User: The target is the probable 26S proteasome regulatory subunit p27 from Ustilaginales: MALTPGQVDIHPDSKHAEVDVTPYLSAPLPTEPAAARAEALKLIDLSKEVDDELQHHQATLASNGVGQSSSLLDAEGFPLADKDLVSIRTARHRIAVLHNDNKAVRQRIEKLLQHAINGDPAAAHATATAAGTATHHEAHREPAREPFARVDSVSPGSPAEAAGLHAGDLVLRFSTIDKPNSDGLRALARPGVVRDGEAIQVVVQRTITAPSHRPENITLRLVPSSAWGGRGLLGCHIVPL

The starting design is a 75-residue minibinder: SDDEEEDEEEANELMRELYDVIRKILERGYIDEEDREKLREFLKRIKKLKEKFKDKSPRAYQLLEDLEQFVKRLA

Co-folded model of the target and the binder:
Amino acid sequence: MALTPGQVDIHPDSKHAEVDVTPYLSAPLPTEPAAARAEALKLIDLSKEVDDELQHHQATLASNGVGQSSSLLDAEGFPLADKDLVSIRTARHRIAVLHNDNKAVRQRIEKLLQHAINGDPAAAHATATAAGTATHHEAHREPAREPFARVDSVSPGSPAEAAGLHAGDLVLRFSTIDKPNSDGLRALARPGVVRDGEAIQVVVQRTITAPSHRPENITLRLVPSSAWGGRGLLGCHIVPL
Amino acid sequence: SDDEEEDEEEANELMRELYDVIRKILERGYIDEEDREKLREFLKRIKKLKEKFKDKSPRAYQLLEDLEQFVKRLA
């Protein structure tokens, strides 16, 4: 064992893989019953991974004789000298993040279950063979808007793909730009509309369930990037309607 | 405290049992009366633990509150 003098040793399990829930939470919410079931099953597995990492960090705190809120200062206000304070602070940070992640994953599973489960076996089979579900929108429906553009293509590995844009999506709103102010798509090219690293809200109309006859409005968070390895900040081709 | 952590683990164990039931429902794609009976039993267990942890373990209580609402929507 060759520790550098003055350094705090890391627990044997300090290499536990850190779970990243963000890709799962930022993806579009599938509403087609089979897709919703598959996604919910993935999220249940993800919740187990979050719980496993949570238990790992709770064990780190326990091995140091501290809890989530215990003081790390002695009576005189100095850092406790006999504790692995780096490991403790790291574990506390991860525990707080993982509690929030676990709640977000649960909330998403709840939303998916609304689409994934049918209370009538005959209705479930009929729905699977018929066009789409009866539920197409959230209870807080936005006013109807006309699309002004269509996503023609999305490059693999691009910010557009990461945001969940699909070829065929009809663009209802891009940042503050909608049909009345789109100026034949010239508004999208104006300086300041697309800025590296600044998230853009994009609302698209998409036919979710094939052969669905009902489009659905989907709000996506697009983060432009110059670092994805392709042309431009978005990696999608948008054409006028 | 150690008591809060133990209470959180008890609530997490209940959550894991619930997810096992939900997984089977998802694999079938529908919910039947046997599943609803299991979910009603979970609701009883959740309510019992909520009373046990009320005023004692806020994080465990909140998790159980979230789970209760979750199960009520399914049943």
């Amino acid at each position: 064992m060759a520790l550098t003098p003055g350094q705090v040793d890391i627990h044997p399990d300090s290499k536990h893989a850190e779970v990243d829930v963000t890709p799962y939470l930022s993806a579009p919410l599938p509403t087609e019953p089979a897709a919703a079931r598959a996604e919910a099953l993935k999220l249940i597995d993800l919740s187990k991974e979050v719980d496993d990492e949570l238990q790992h960090h709770q064990a780190t705190l326990a091995s140091n004789g501290v809890g989530q809120s215990s003081s790390l200062l002695d009576a005189e206000g100095f850092p406790l000298a006999d504790k692995d304070l780096v490991s403790i602070r790291t574990a506390r940070h991860r525990i707080a993040v993982l509690h929030n992640d676990n709640k977000a994953v649960r909330q998403r599973i709840e939303k998916l279950l609304q689409h994934a489960i049918n209370g009538d076996p005959a209705a479930a089979h009929a729905t699977a063979t018929a066009a789409g579900t009866a539920t197409h929108h959230e209870a807080h429906r936005e006013p109807a808007r006309e699309p002004f553009a269509r996503v023609d293509s999305v490059s693999p590995g691009s910010p557009a793909e990461a945001a969940g844009l699909h070829a065929g999506d009809l663009v209802l709103r891009f940042s503050t730009i909608d049909k009345p102010n789109s100026d034949g798509l010239r508004a999208l090219a104006r300086p300041g509309v697309v800025r590296d690293g600044e998230a853009i809200q994009v609302v698209v109309q998409r036919t979710i369930t094939a052969p669905s006859h009902r489009p659905e409005n989907i709000t996506l968070r697009l983060v432009p990037s110059s670092a994805w390895g392709g042309r431009g900040l978005l990696g999608c081709h948008i054409v006028p309607l | 405290s150690d008591d809060e952590e133990e209470d959180e683990e008890e609530a997490n164990e209940l959550m894991r049992e619930l997810y096992d039931v939900i997984r089977k429902i998802l694999e079938r794609g529908y919910i039947d009366e046997e599943d609803r009976e299991k979910l009603r039993e979970f609701l009883k267990r959740i309510k019992k633990l909520k009373e046990k942890f009320k005023d004692k373990s806020p994080r465990a209580y909140q998790l159980l509150e979230d789970l209760e609402q979750f199960v009520k929507r399914l049943a």

Where do they meet?

Reply: The structures and effects on binding here all come from prediction, so they are plausible estimates rather than measurements. The binder lays helices 1 and 3 across a largely helical site. Its Tyr19, Ile22, Leu26, Phe70 and Leu74 cover a hydrophobic patch that includes target Leu41, Ile44, Ile109, Leu113 and Ile117. Around it, binder Arg16, Asp20, Arg23, Asp66 and Arg73 form salt bridges with target Asp51, Lys48, Asp45, Arg106 and Glu110, respectively.

User: With that as the parent sequence, what does R16K/G29K/L63Q do?

Reply: It is inferior by the score and is dropped. Lys16 loses the salt bridge to target Asp51, loop residue Lys29 puts a positive charge against target Arg37, and position 63 moves from target Arg106 to His99 as the pose shifts. The charge changes may explain the decline, but neither is tested alone.

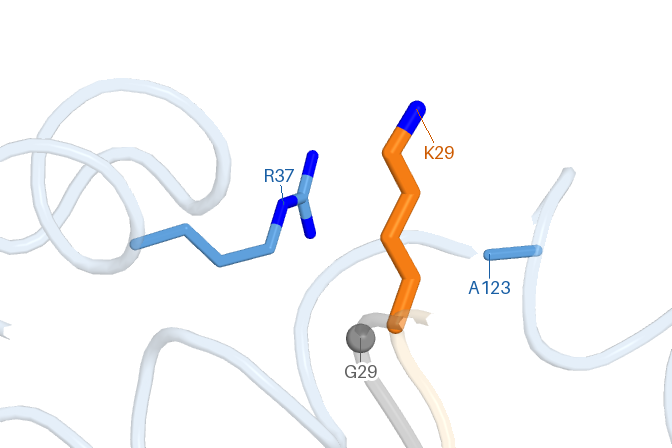
G29K near target Arg37, with the old residue in gray, the new in orange and target residues in blue. Dashes in these pictures mark polar contacts in a single prediction; the description keeps to bonds found in a majority of the models.

User: What about I22L/E27D?

Reply: The pair is predicted to be harmless but brings no gain, so the parent sequence stays. In helix 1, Leu22 keeps target Leu113 but loses Ile44, and the shorter Asp27 hardly reaches target Leu41. The binder shifts, and a new hydrogen bond from its Glu5 to the backbone of target Gln68 may compensate.

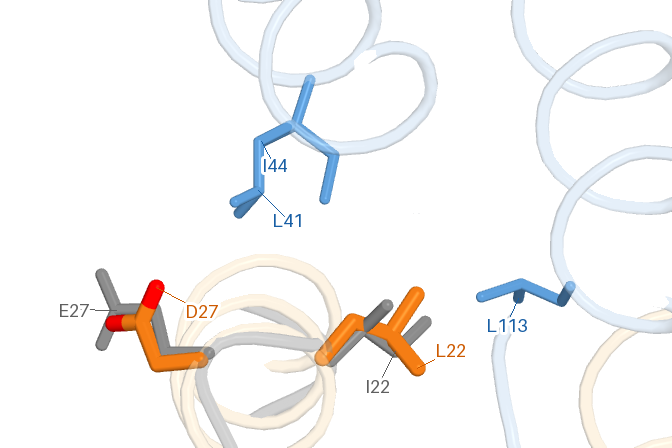
I22L/E27D with target Leu41, Ile44 and Leu113.

User: And E8R/Y30I?

Reply: This variant is predicted to be harmful and is set aside. Arg8 loses glutamate's faint contact with target Gln58 and His99, while loop residue Ile30 only brushes target Ile117 and Pro121, as tyrosine does. Binder Arg16, Tyr19 and Ile22 also lose contacts, which these small local changes do not readily explain.

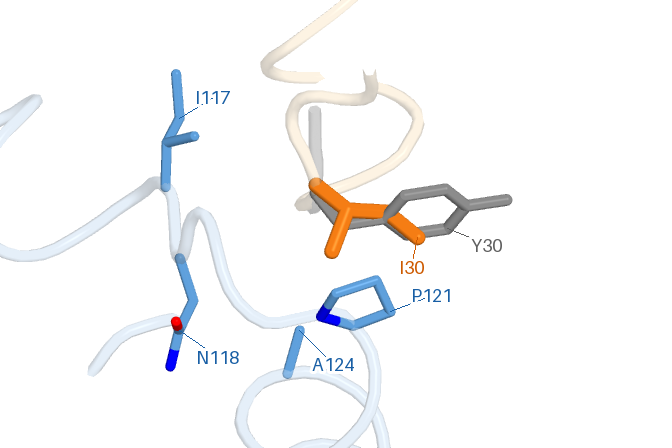
Y30I near target Ile117 and Pro121.

User: How does L26M/L63F fare?

Reply: By the score it is inferior, so neither substitution stays. Met26 keeps most of leucine's partners but loses target Ala40, Phe63 still rests on target Arg106, and the pose shifts. Branched leucine may fit better at 26, though the extra bulk at 63 could also matter.

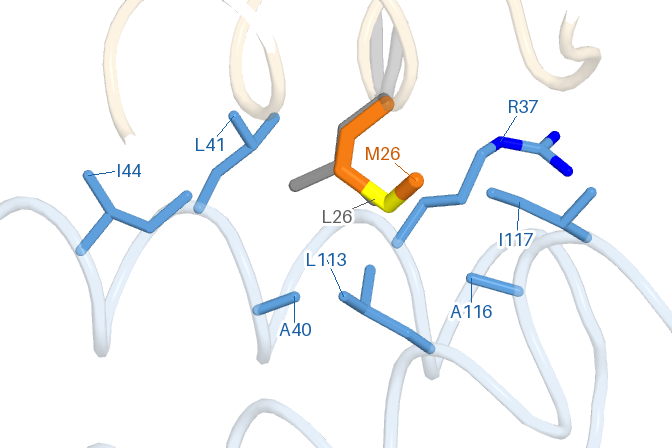
L26M among target Arg37, Ala40, Leu41, Leu113 and Ile117.

User: What happens with I22F/F70W/R73K?

Reply: It is about level with the parent sequence and is not adopted. Phe22 and Trp70 both lose target Leu113, as does binder Leu74. However, Trp70 lies against target Arg106 and Glu110, and Lys73 preserves the salt bridge to that glutamate, perhaps offsetting the lost hydrophobic packing.

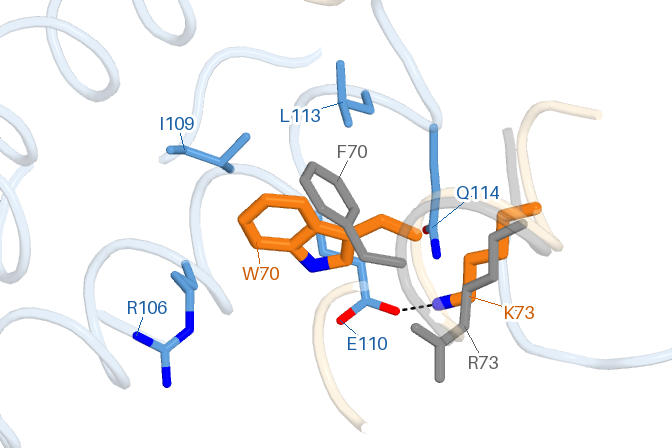
F70W/R73K with target Arg106, Glu110 and Leu113.

User: And R23K/I31S?

Reply: These substitutions are predicted to be harmful and are discarded. Lys23 still pairs with target Asp45 but lacks arginine's packing against Leu41, and the small, polar Ser31 lets go of target Ile117. This suggests that nonpolar contact matters here alongside charge.

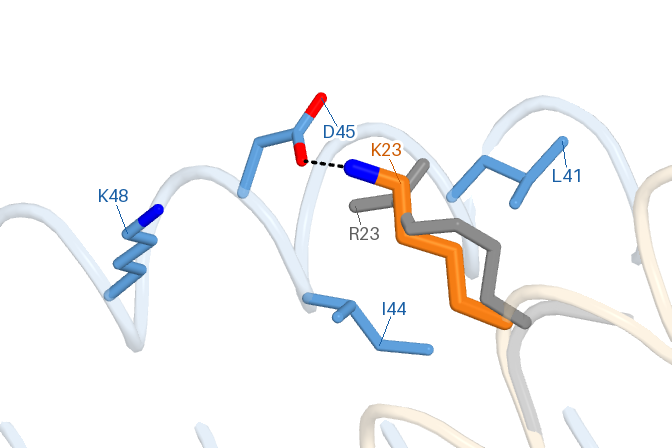
R23K beside target Leu41, Asp45 and Lys48.

User: What does E8K/G29Q do?

Reply: It is far inferior by the score and is dropped. Lys8 has no stable partner, while Gln29 leans on target Arg37, which glycine only grazes, and the pose shifts. The contacts do not explain so large a decline, though the binder's loop may need glycine's backbone freedom.

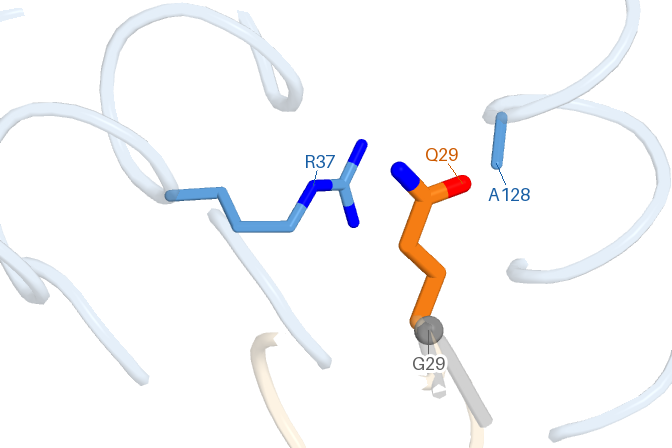
G29Q near target Arg37 and Ala128.

User: How about R23L/L26N/Y30W?

Reply: The variant is predicted to be very harmful, leaving the parent sequence unchanged. Leu23 cannot form the salt bridge to target Asp45, and polar Asn26 replaces a leucine seated in the hydrophobic patch. The binder lands differently, with Leu23 on target Glu110 and Leu113, Asn26 on target Arg106 and Ile109, and Trp30 scarcely engaged. Helix 1 seems to have lost its anchoring.

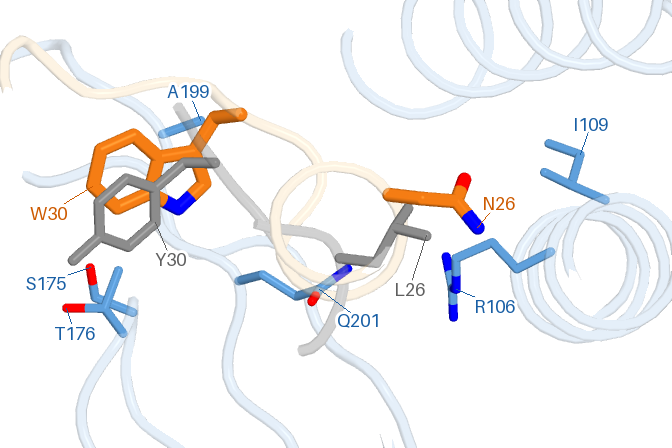
L26N/Y30W with target Arg106, Ile109, Ala199 and Gln201.

User: And N12H/Y19V?

Reply: The predicted effect is neutral, and the pair is not kept. The smaller Val19 gives up most of tyrosine's contact with target Ile44 and Ser47. Meanwhile, His12 reaches target Leu54, and binder Arg23 and Leu26 close in on target Ile44, possibly making up the difference.

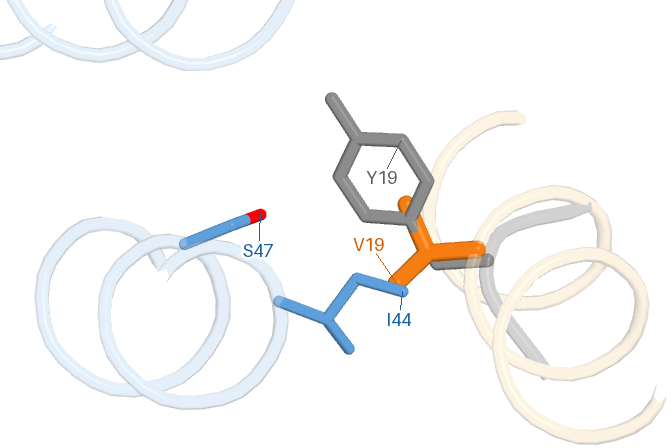
Y19V beside target Ile44 and Ser47.

User: What about Y19A/R23W?

Reply: By the score it is far inferior, and it is rejected. No reliable pose emerges, so the new contacts are unknown. Alanine probably covers little of target Ile44, and tryptophan has no charge to offer target Asp45.

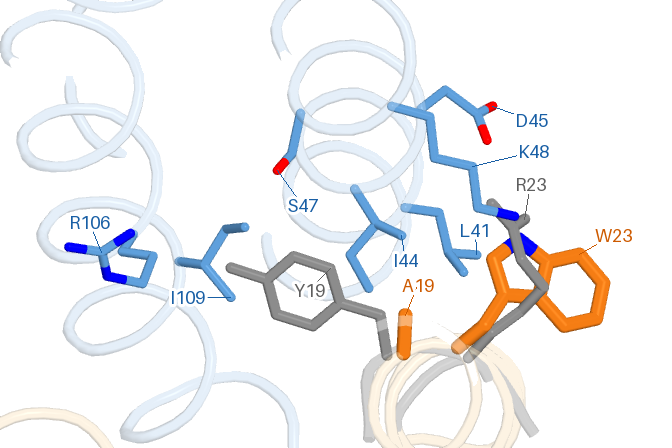
Y19A/R23W overlaid on the parent pose, near target Leu41, Ile44 and Asp45.

User: What does R23N/Y30T/R36L give?

Reply: It is predicted to be very harmful and is also rejected. The binder's placement is again uncertain. Its Tyr30 and Arg36 only skim the target in the parent sequence, so losing Arg23's hold on target Leu41 and Asp45 is a plausible cause, though not an isolated one.

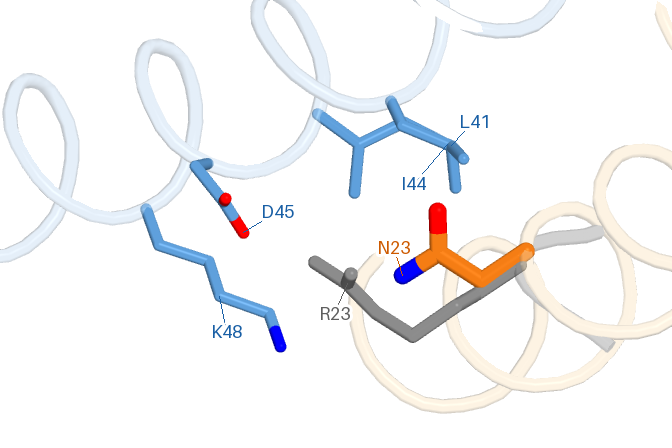
R23N overlaid on the parent pose, near target Leu41 and Asp45.

User: And E27G/D66P/F70Y?

Reply: This variant is far inferior by the score and goes no further. Gly27 loses target Leu41, Pro66 loses the salt bridge to target Arg106, and Tyr70 retains only target Leu113 in a shifted pose. Glycine and proline may also destabilize their helices.

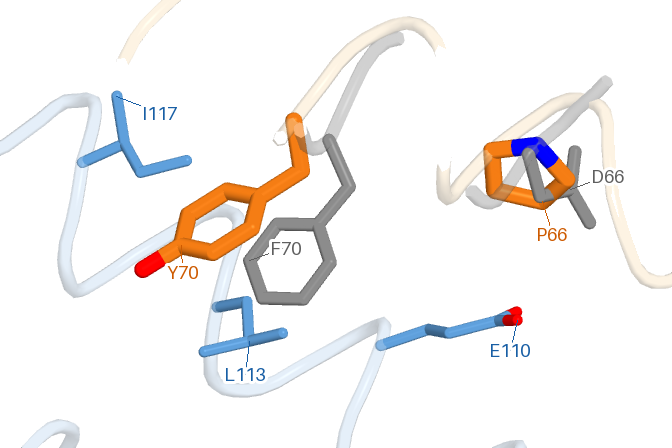
D66P/F70Y with target Glu110, Leu113 and Ile117.

User: How does D2P/Q69K/F70I do?

Reply: It is superior by the score and becomes the parent sequence. Pro2 has no lasting target contact, Lys69 just reaches target Glu110, and Ile70 keeps that glutamate while giving up target Ile109 and Leu113. Elsewhere, binder Arg28 and Gly29 gain backbone hydrogen bonds to target Asn181 and Thr176, and binder Tyr30 meets target Ile177. These contacts or lysine's complementary charge may help, but no single substitution can be credited.

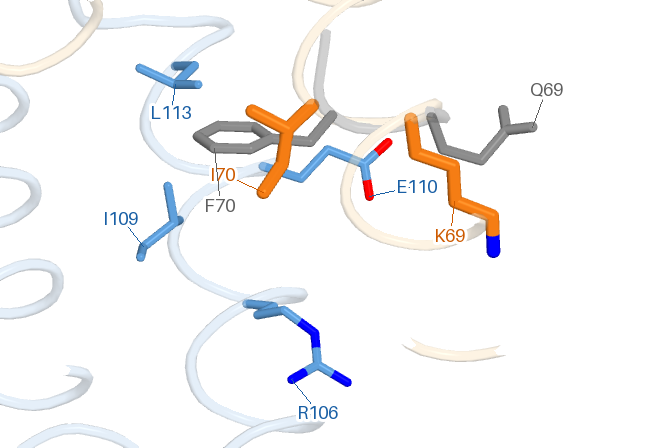
Q69K/F70I with target Arg106, Ile109, Glu110 and Leu113.

User: From there, what does E5N/L26Q/Q62N do?

Reply: It is predicted to be very harmful and is dropped. Positions 5 and 62 have little target contact before or after. Gln26 leaves leucine's seat among target Ala40, Leu41, Leu113 and Ile117 for Arg106 as the binder reorients. As with Asn26, a polar amide appears ill suited to that patch.

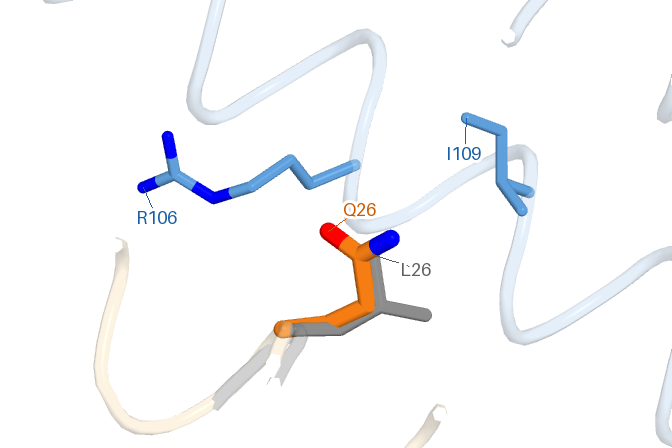
L26Q near target Arg106 and Ile109.

User: And M15E/R73A?

Reply: The pair is predicted to be helpful, and both substitutions join the parent sequence. Replacing a barely engaged methionine in helix 1, Glu15 forms a salt bridge with target Arg106, despite sitting near the like-charged Asp51. Ala73 gives up the bridge to target Glu110 but still touches it and Leu113. The pose shifts, shedding the recently gained contacts of binder residues 28 to 30, while binder Ile22 regains target Leu113 and binder Ile70 adds target Arg106 and Ile109. The new bridge and packing may together outweigh the losses.

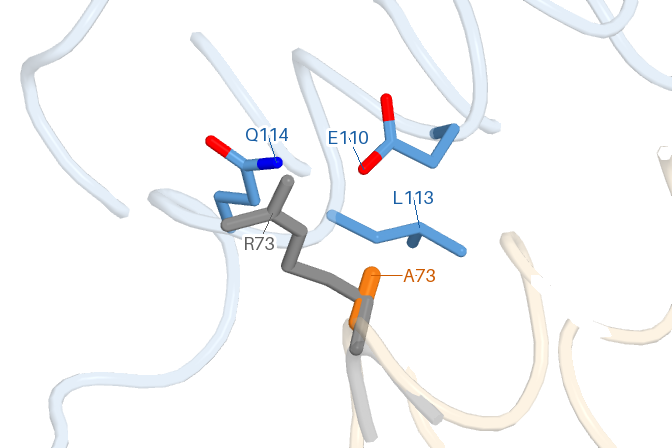
R73A beside target Glu110, Leu113 and Gln114.

User: What about I22F/L26F/L63Q?

Reply: It is inferior by the score, so the parent sequence holds. Phe22 loses target Leu113, Phe26 trades target Arg37 for Ile44 and Ile117, and Gln63 stays on target Arg106. The two rings may crowd the patch and cause the accompanying shift, although Gln63 also appears in an earlier inferior variant.

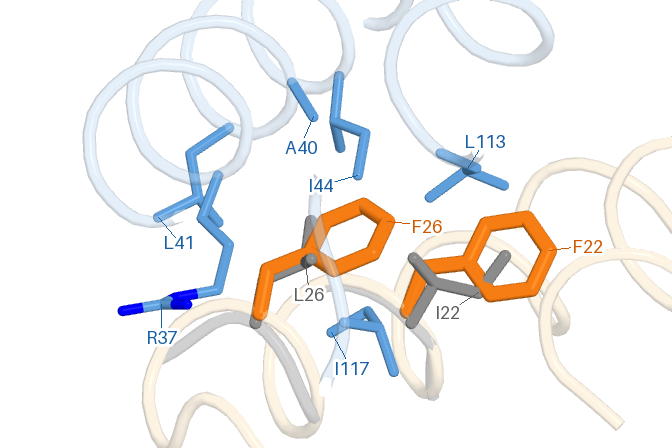
I22F/L26F among target Ala40, Leu41, Ile44, Leu113 and Ile117.

User: And E27Q/I70K/A73T?

Reply: The variant is predicted to be harmful and is not kept. Gln27 loosens from target Leu41, Lys70 keeps target Glu110 but loses Arg106 and Ile109, and Thr73 makes no stable contact. Helix 3 seems to fit less closely, perhaps partly because target Arg106 repels the lysine.

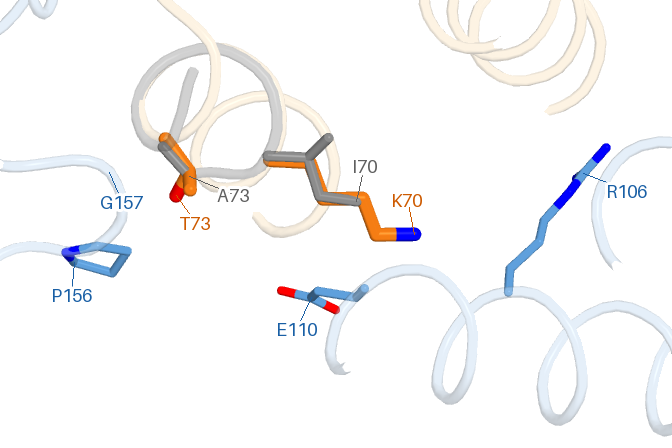
I70K/A73T with target Arg106 and Glu110.

User: Which design is best overall?

Reply: The one carrying D2P/M15E/Q69K/F70I/R73A, which is far superior to the start by the score and has a confidently predicted interface. Its sequence is: SPDEEEDEEEANELERELYDVIRKILERGYIDEEDREKLREFLKRIKKLKEKFKDKSPRAYQLLEDLEKIVKALA

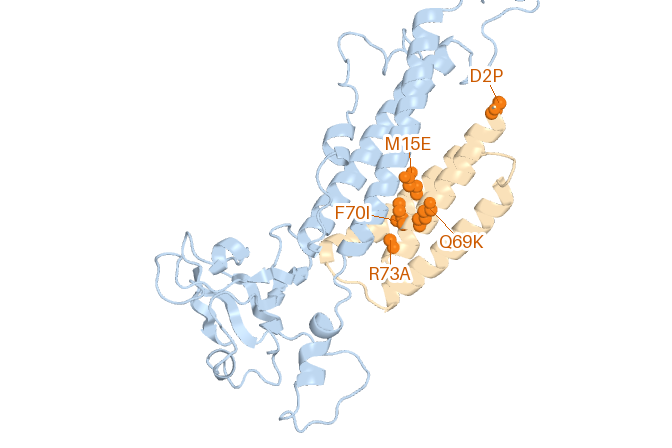
The final complex, with the target in pale blue, the binder in pale orange and the substituted side chains as orange spheres.

User: What does this target want from a binder?

Reply: The predictions favor a hydrophobic center bordered by matched charges, though every variant changes several residues at once. On binder helix 1, they favor leucine at 26 against target Ala40, Leu41 and Leu113, and arginine at 23, which both covers target Leu41 and pairs with Asp45. Binder positions 19 and 22 tolerate some other hydrophobic side chains, while binder Ile25 and Ile31 cover target Ile117.

Across the patch, the favored design meets target Arg106 with acidic Glu15 and Asp66. Its nonpolar Leu63, Ile70, Ala73 and Leu74 lie along the target helix from Arg106 to Leu113, and a salt bridge to target Glu110 appears dispensable.

The predictions disfavor variants that put polar residues at binder positions 26, 31 or 63, replace Arg23 or Gly29, place lysine at 70, or bring glycine and proline into the contacting stretches of the helices.